An aspartate sat in a short loop between two helices of the target, an XRE family transcriptional regulator from Streptomyces. In a site rich in leucine, valine and isoleucine, its negative charge stood out, and the starting nanobody met it with a lysine and a tyrosine. All structures and binding effects described here came from prediction, with no laboratory testing.

Target: MRPKYPKHRLVSPDLLKLLMKRTGTGREVSVRDLADIVGVPHQTIGHLTAGTRIDVDGGLAHRIAAAIGVDDAILWIPVQRAGLMLLGAAADDRTTADPQATVA

Starting nanobody: QVQLVESGGGLVQAGGTLKLSCAASGSTSGIVVMAWYRQAPGKQRELVASIILDEIIRYADSVKGRFTISKDNAENTLYLRMNSLKPEDTAVYYCKAISISGRRMYDYWGQGTQVTVSS

Structure prediction before any mutation:
Amino acid sequence: MRPKYPKHRLVSPDLLKLLMKRTGTGREVSVRDLADIVGVPHQTIGHLTAGTRIDVDGGLAHRIAAAIGVDDAILWIPVQRAGLMLLGAAADDRTTADPQATVA
Amino acid sequence: QVQLVESGGGLVQAGGTLKLSCAASGSTSGIVVMAWYRQAPGKQRELVASIILDEIIRYADSVKGRFTISKDNAENTLYLRMNSLKPEDTAVYYCKAISISGRRMYDYWGQGTQVTVSS
Repeated sequence: MRPKYPKHRLVSPDLLKLLMKRTGTGREVSVRDLADIVGVPHQTIGHLTAGTRIDVDGGLAHRIAAAIGVDDAILWIPVQRAGLMLLGAAADDRTTADPQATVA
Repeated sequence: QVQLVESGGGLVQAGGTLKLSCAASGSTSGIVVMAWYRQAPGKQRELVASIILDEIIRYADSVKGRFTISKDNAENTLYLRMNSLKPEDTAVYYCKAISISGRRMYDYWGQGTQVTVSS
């Protein structure tokens, strides 16, 4: 039985794209390349880079961070899936200067 | 190359406030992430707060609402203001930068500054 990983939200599609362009060899790592490395369909990575579907399970989040060469916490924030969003929105985890706490 | 020098640590009573500074120097134009990590004795180093692309701020759950990260781009200095300190915040605090230079990402770490919170 797989442990319950909370979903992880990509903190910045822009950071991911930037790091894909400048990984280890100075060569771009395409959407197809990253998808192949981490074992998912290419549209999964495409959604991440486009910012259209940015929540993934923690296992995939870890594999992407490892492939890029950064700690999980640089690219991902754990997002508790709640059917009830009354205490806060996970979408507010991405703030520019607001220290206000968000429910994770 | 990037050099990071932390300051501002010390001994403080629970409920107190400290402000940490991290001065970055050298080839700083490639920095894309700056962050604070901490490590308590016998524990793994953990992310406390980060600024990504000078835009996106993130905090660990344990410090949300109590700590504030900020950066002065003119001085290339990262700050961590820590309010309502608890004994469990006791750790060595490290500044980290991720830089992109030419072909590679590089991690740079400061030497750390000790924060001790007494009850």

Numbering is sequential along each chain, with no antibody scheme. That aspartate, target D71, formed a salt bridge with binder K96 and a hydrogen bond with binder Y37. The binder's CDR1 and CDR2 loops covered a greasy patch around target L15, while CDR3 reached toward the loop beginning at target R22. Each mutant was built on, and compared with, the best design so far, called the working design.

## E55→N + R58→I

E55→N + R58→I in CDR2 strengthened predicted binding. Binder R58 had hydrogen-bonded to the backbone of target A73 and rested against I77. In a shifted pose, isoleucine gave up the bond but touched both V11 and I77 of the target, plausibly a better match for these nonpolar residues. Position 55 made no steady contact before or after, though its share of the gain was unknown. Both substitutions were kept.

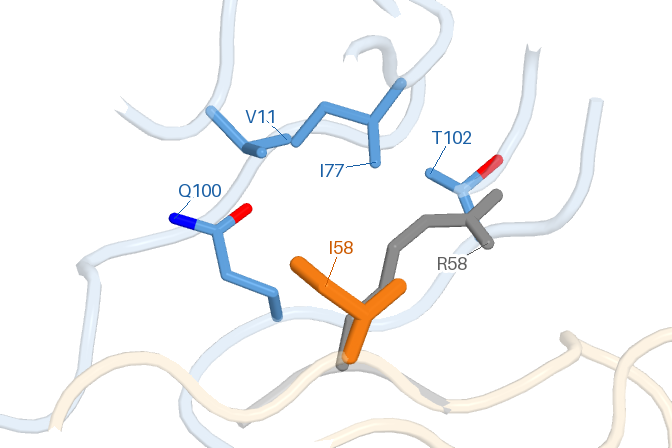
R58→I near target V11 and I77, with the old binder laid onto the new pose (old side chain gray, new one orange, target residues blue). Throughout, dashed lines are the polar contacts of just the one model drawn; the text goes by what most predictions agree on, which may be fewer bonds.

## I52→V + I58→K

With I52→V + I58→K introduced, binding was expected to weaken sharply. Binder I52 had leaned on target L15, and I58 on target V11 and I77. Shortening one and charging the other may have undermined this hydrophobic patch, but the mutant had no reliable pose to inspect. It was dropped.

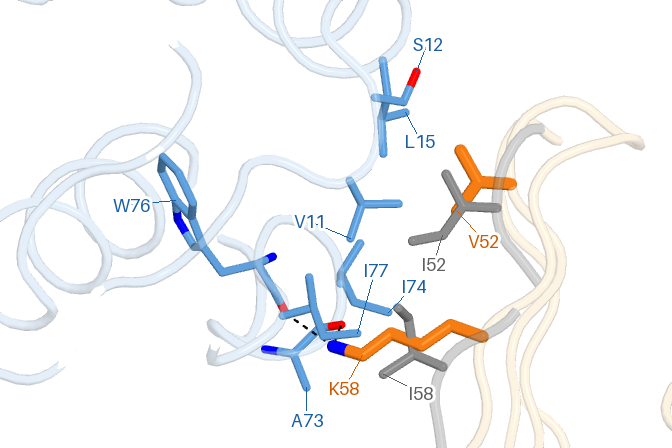
I52→V + I58→K around target V11, L15 and I77.

## I52→L + I98→M

The I52→L + I98→M mutant bound far worse in the model. The binder's isoleucines had contacted target L15 and I74, respectively. Both replacements were still hydrophobic, so shape may have mattered, but no convincing complex emerged and neither could be blamed alone. Both isoleucines stayed.

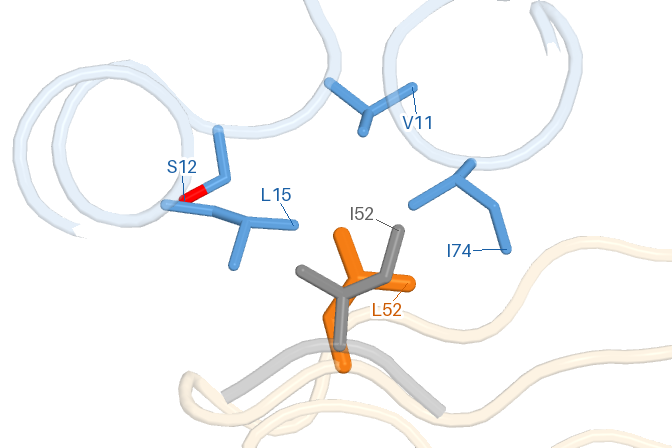
I52→L near target V11 and L15.

## I58→K

According to the prediction, I58→K by itself bound worse than the working design. The pose moved, and lysine hydrogen-bonded to the backbone of target A73 and W76, keeping the I77 contact but losing V11. Like the original arginine, it offered polar bonds where nonpolar coverage seemed worth more. Isoleucine was retained.

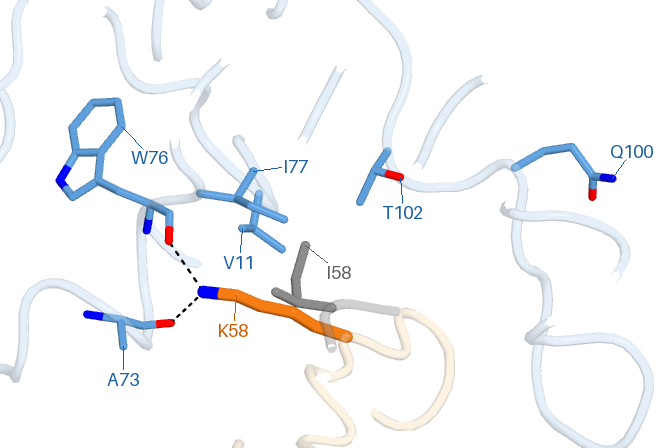
I58→K among target V11, A73, W76 and I77.

## I100→L

For I100→L in CDR3, the computed verdict was an improved binder. Both side chains lay against target L18 and R22, so the contacts did not explain the gain. Leucine branches farther from the backbone and may have settled more comfortably as the pose adjusted. It joined the working design.

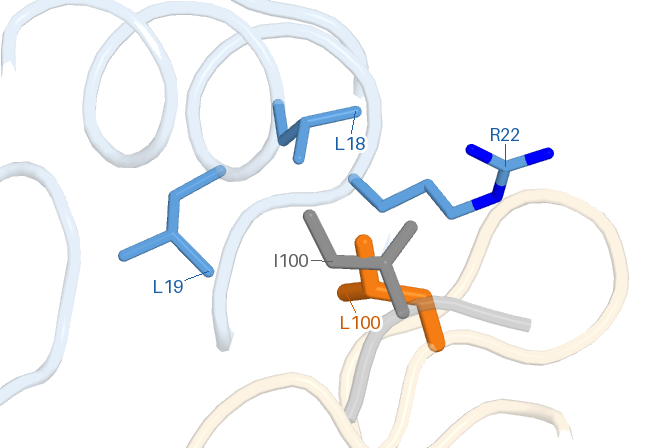
I100→L beside target L18 and R22.

## M105→F

On this prediction, M105→F made binding much weaker. The binder's flexible methionine had fitted among target L19, G24, G69 and V70. A rigid ring was perhaps too bulky for that space, although the model could not place the mutant with confidence. It was discarded.

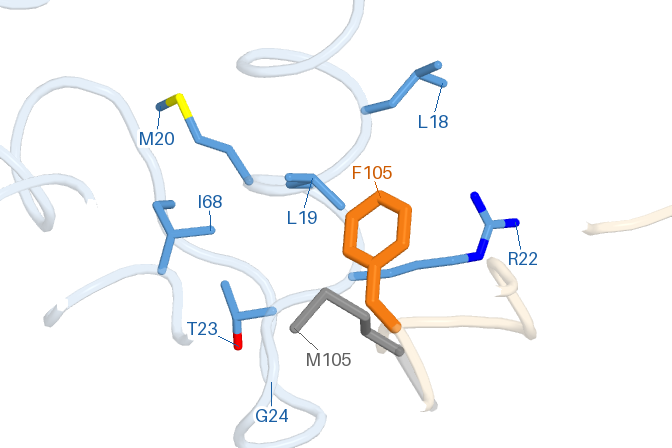
M105→F laid onto the earlier design's pose, near target L19, G24 and I68.

## R104→Y

R104→Y in CDR3 left predicted binding about where it was. The binder's arginine had only grazed target R22, T23 and G26, whereas tyrosine lay along G24, T25 and G26 in a shifted pose. Glycines leave backbone exposed for a flat ring to rest on, yet the closer contact brought no clear gain. Arginine stayed.

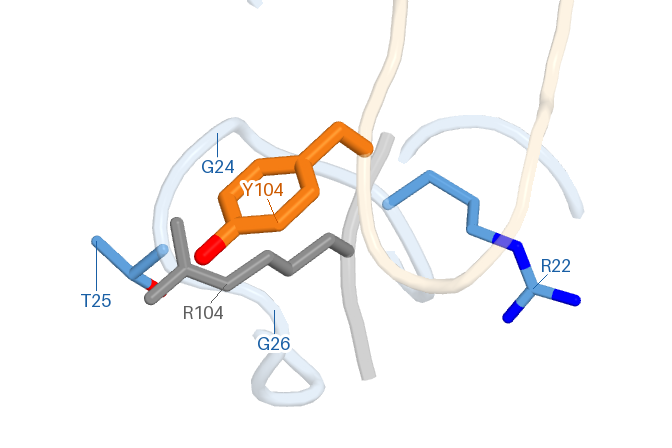
R104→Y along target G24, T25 and G26.

## L53→P + Y59→F

Once L53→P + Y59→F went in, modelled binding fell steeply. Binder L53 had covered target D14, L15 and L18, while Y59 had no lasting contact. Proline, which restricts the backbone and removes its amide hydrogen, was the likelier culprit, but the pair was not separated and gave no trustworthy pose. Neither was kept.

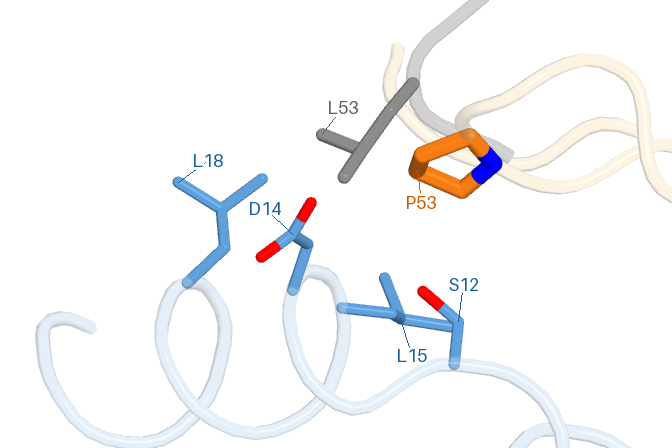
L53→P near target D14, L15 and L18.

## I56→F + I57→M

The I56→F + I57→M mutant was predicted to bind far worse. As the pose changed, binder position 56 traded target S12 for V11. Position 57, previously without a steady partner, brushed R94, D98 and A101 in the target's tail. Reshaping these neighbors may have unsettled CDR2, though the contacts gave no clear cause. The pair was rejected.

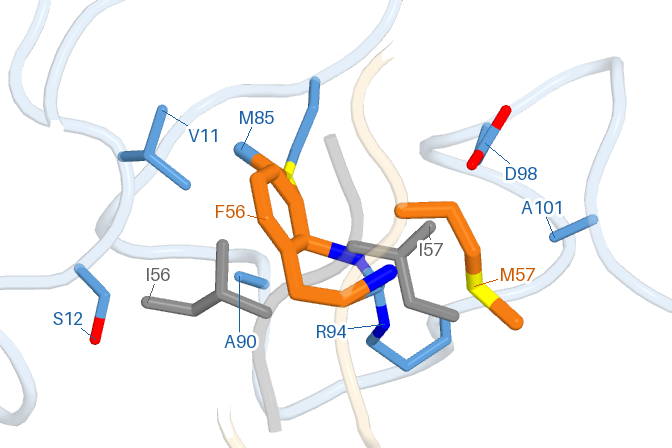
I56→F + I57→M with target V11, S12, R94, D98 and A101.

## M105→N

According to the model, M105→N bound better than the working design. Asparagine kept the contact with target L19, gave up packing on G24, G69 and V70, and hydrogen-bonded to the backbone of R22. Its own backbone also paired with that of target R22 and T23, and binder R104 settled against target T25. A small polar residue apparently let the two loops fasten together, which methionine had not done and phenylalanine showed no sign of doing. N105 was carried forward.

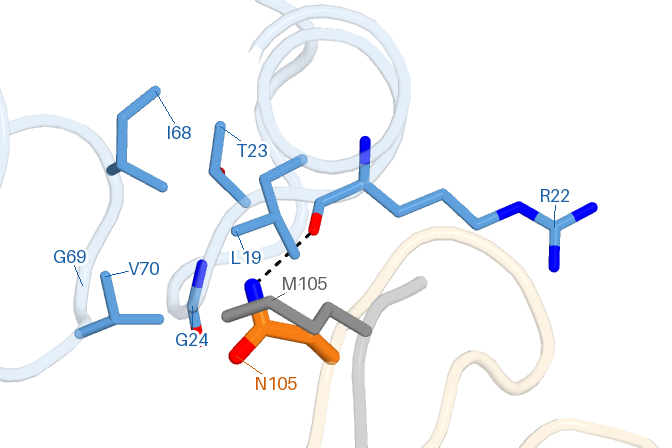
M105→N among target L19, R22, T23 and I68.

## N55→Y

The computed verdict on N55→Y was an equivalent binder. Asparagine had skimmed target T96, and tyrosine skimmed target D92 instead. With so little to hold in the target's tail, the larger side chain seemed to have nothing to add. N55 remained.

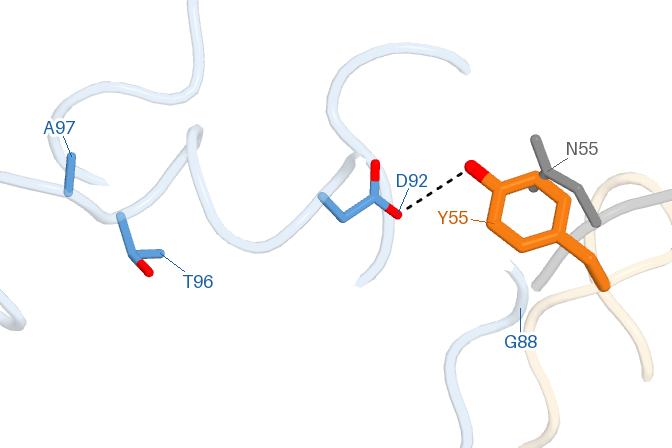
N55→Y near target D92 and T96.

## I51→W

On this prediction, I51→W made little difference to binding. The pose shifted, but neither side chain engaged the target consistently, which probably explained why so much extra bulk was tolerated. The working design was unchanged.

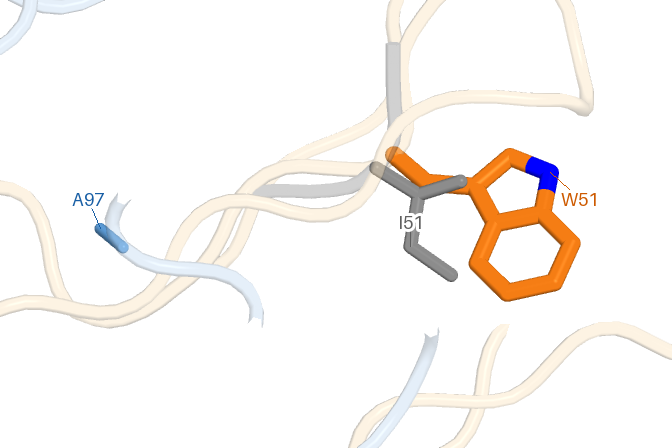
I51→W, shown with target A97.

## I98→L + D107→H

I98→L + D107→H in CDR3 greatly strengthened predicted binding. Binder position 98 moved from target I74 to L19 and V70. D107 had lacked a steady contact, but histidine hydrogen-bonded to the backbone of target G69 and rested on V70. Removing a negative charge near the loop bearing target D71 may also have helped. The pair could not be credited separately, and both entered the working design.

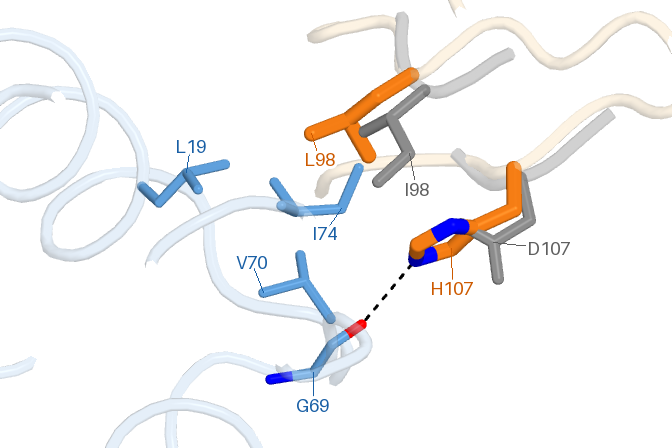
I98→L + D107→H with target L19, G69, V70 and I74.

## I58→V + L100→Q

With I58→V + L100→Q in place, binding was expected to be far weaker. Valine still reached target V11 and I77. Glutamine kept the contact with target R22, touched L18 and bonded to its backbone. However, the pose shifted, and although binder N105 gained packing on target R22, it lost L19, while binder L98 and R104 lost target V70 and T25. The new hydrogen bond apparently could not make up for disruption across CDR3. Both substitutions were dropped.

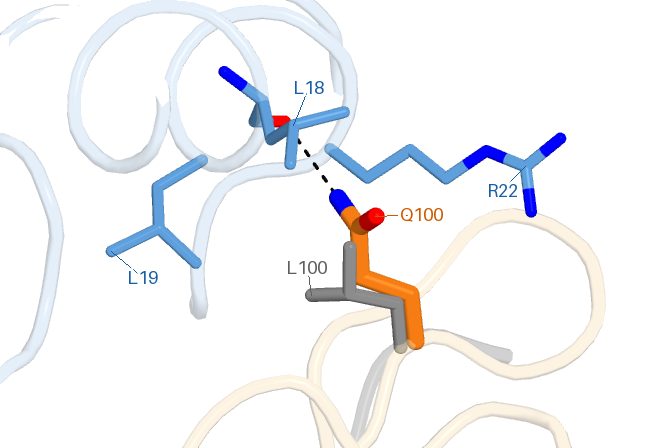
L100→Q beside target L18, L19 and R22.

## R104→N

The R104→N mutant bound much worse in the model. By now, binder R104 was hydrogen-bonding to the backbone of target G24 and lying across T25 and G26. The shorter asparagine only rested on G24, and binder N105 lost its backbone bond to target T23. The altered pose gained a salt bridge from binder D61 to target R81, evidently too little compensation. Reach along this loop seemed important, and arginine stayed.

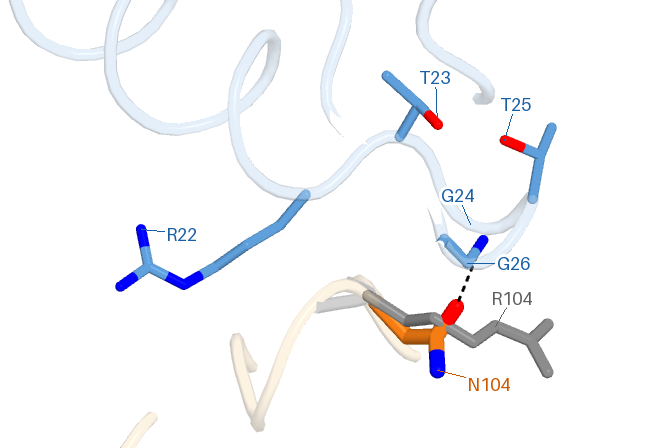
R104→N along target T23, G24, T25 and G26.

## L98→V

According to the prediction, L98→V bound about as well as the working design. Valine left target L19 and V70 for I74, the original isoleucine's partner. Either hydrophobic arrangement seemed to serve, hinting that H107 had supplied much of the earlier gain. Leucine was retained.

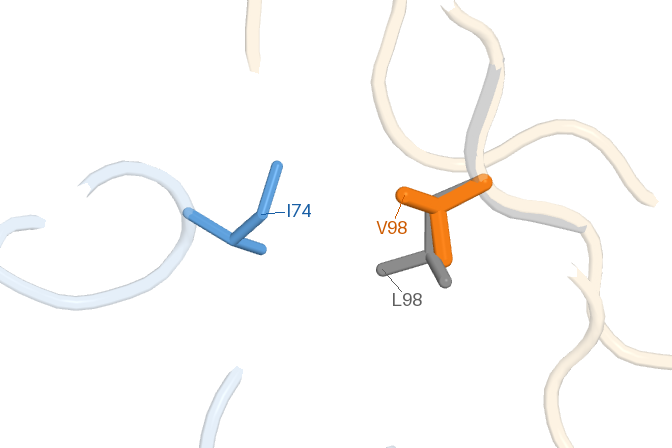
L98→V near target I74, with the old binder laid onto the new pose.

## I56→V + R104→I

For I56→V + R104→I, the computed verdict was an impaired binder. Valine lost target S12 and only grazed V11. Isoleucine kept target G26 but lost T25 and the bond to G24, which its side chain could not make. Binder L100 gained packing on target L18 and a backbone bond to R22. The loss fitted a need for reach at 104, though valine may have contributed. Neither was adopted.

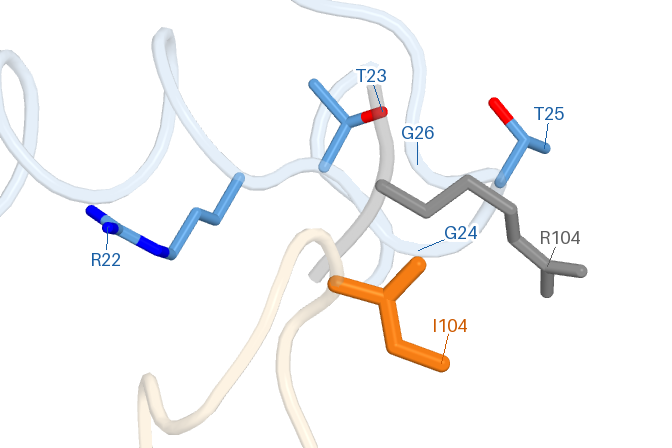
R104→I near target G24, T25 and G26.

## L53→F

On this prediction, L53→F left binding much the same. The ring covered target D14, L15 and L18, as leucine had. Binder L100 gained target L18, while binder V32 and I56 lost target L15 and S12, so the changes may have cancelled out. Leucine stayed.

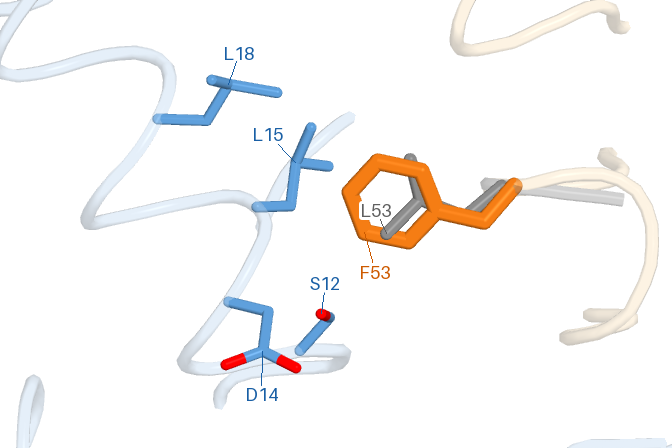
L53→F against target D14, L15 and L18, with the old binder laid onto the new pose.

## The resulting design

The best design carried E55→N + R58→I + I98→L + I100→L + M105→N + D107→H. It was predicted to bind far better than the starting nanobody, with a confidently modelled interface.

Final nanobody: QVQLVESGGGLVQAGGTLKLSCAASGSTSGIVVMAWYRQAPGKQRELVASIILDNIIIYADSVKGRFTISKDNAENTLYLRMNSLKPEDTAVYYCKALSLSGRRNYHYWGQGTQVTVSS

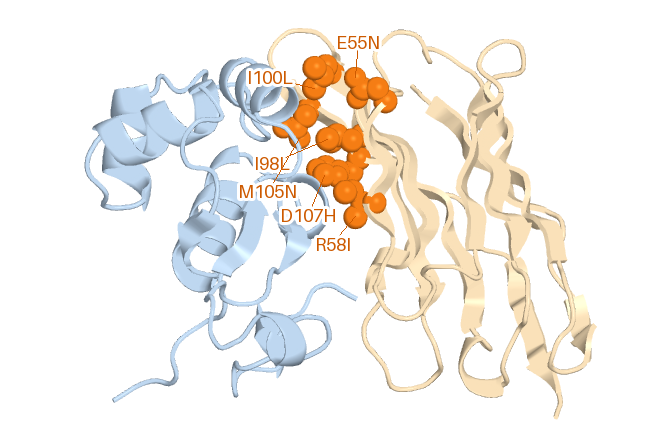
The final complex, with the target pale blue, the binder pale orange and side chains that differ from the start as orange spheres.

## What this target wants

The predictions favored hydrophobic coverage of target V11, L15, L18, I74 and I77, supplied by binder V32, V33, I52, L53 and I58. Isoleucine beat lysine at 58, and phenylalanine was tolerated at 53. Binder K96 and Y37 held target D71 at both the start and the end, though neither was varied.

In CDR3, they favored leucine or valine at 98, leucine at 100, and hydrogen bonds to the target's exposed loop backbone. Binder G102, R104 and the small, polar N105 secured target R22 through G24, while N105 also bonded to target I68 and H107 to target G69.

The substitutions to avoid on these predictions were a bulky ring at 105, a short side chain at 104 and a positive charge at 58. Changes at 52 or 56, proline at 53 and glutamine at 100 also fared poorly, but only in pairs, leaving their individual costs uncertain. Extra bulk at 51 or 55, where the binder had little to touch, brought no predicted benefit.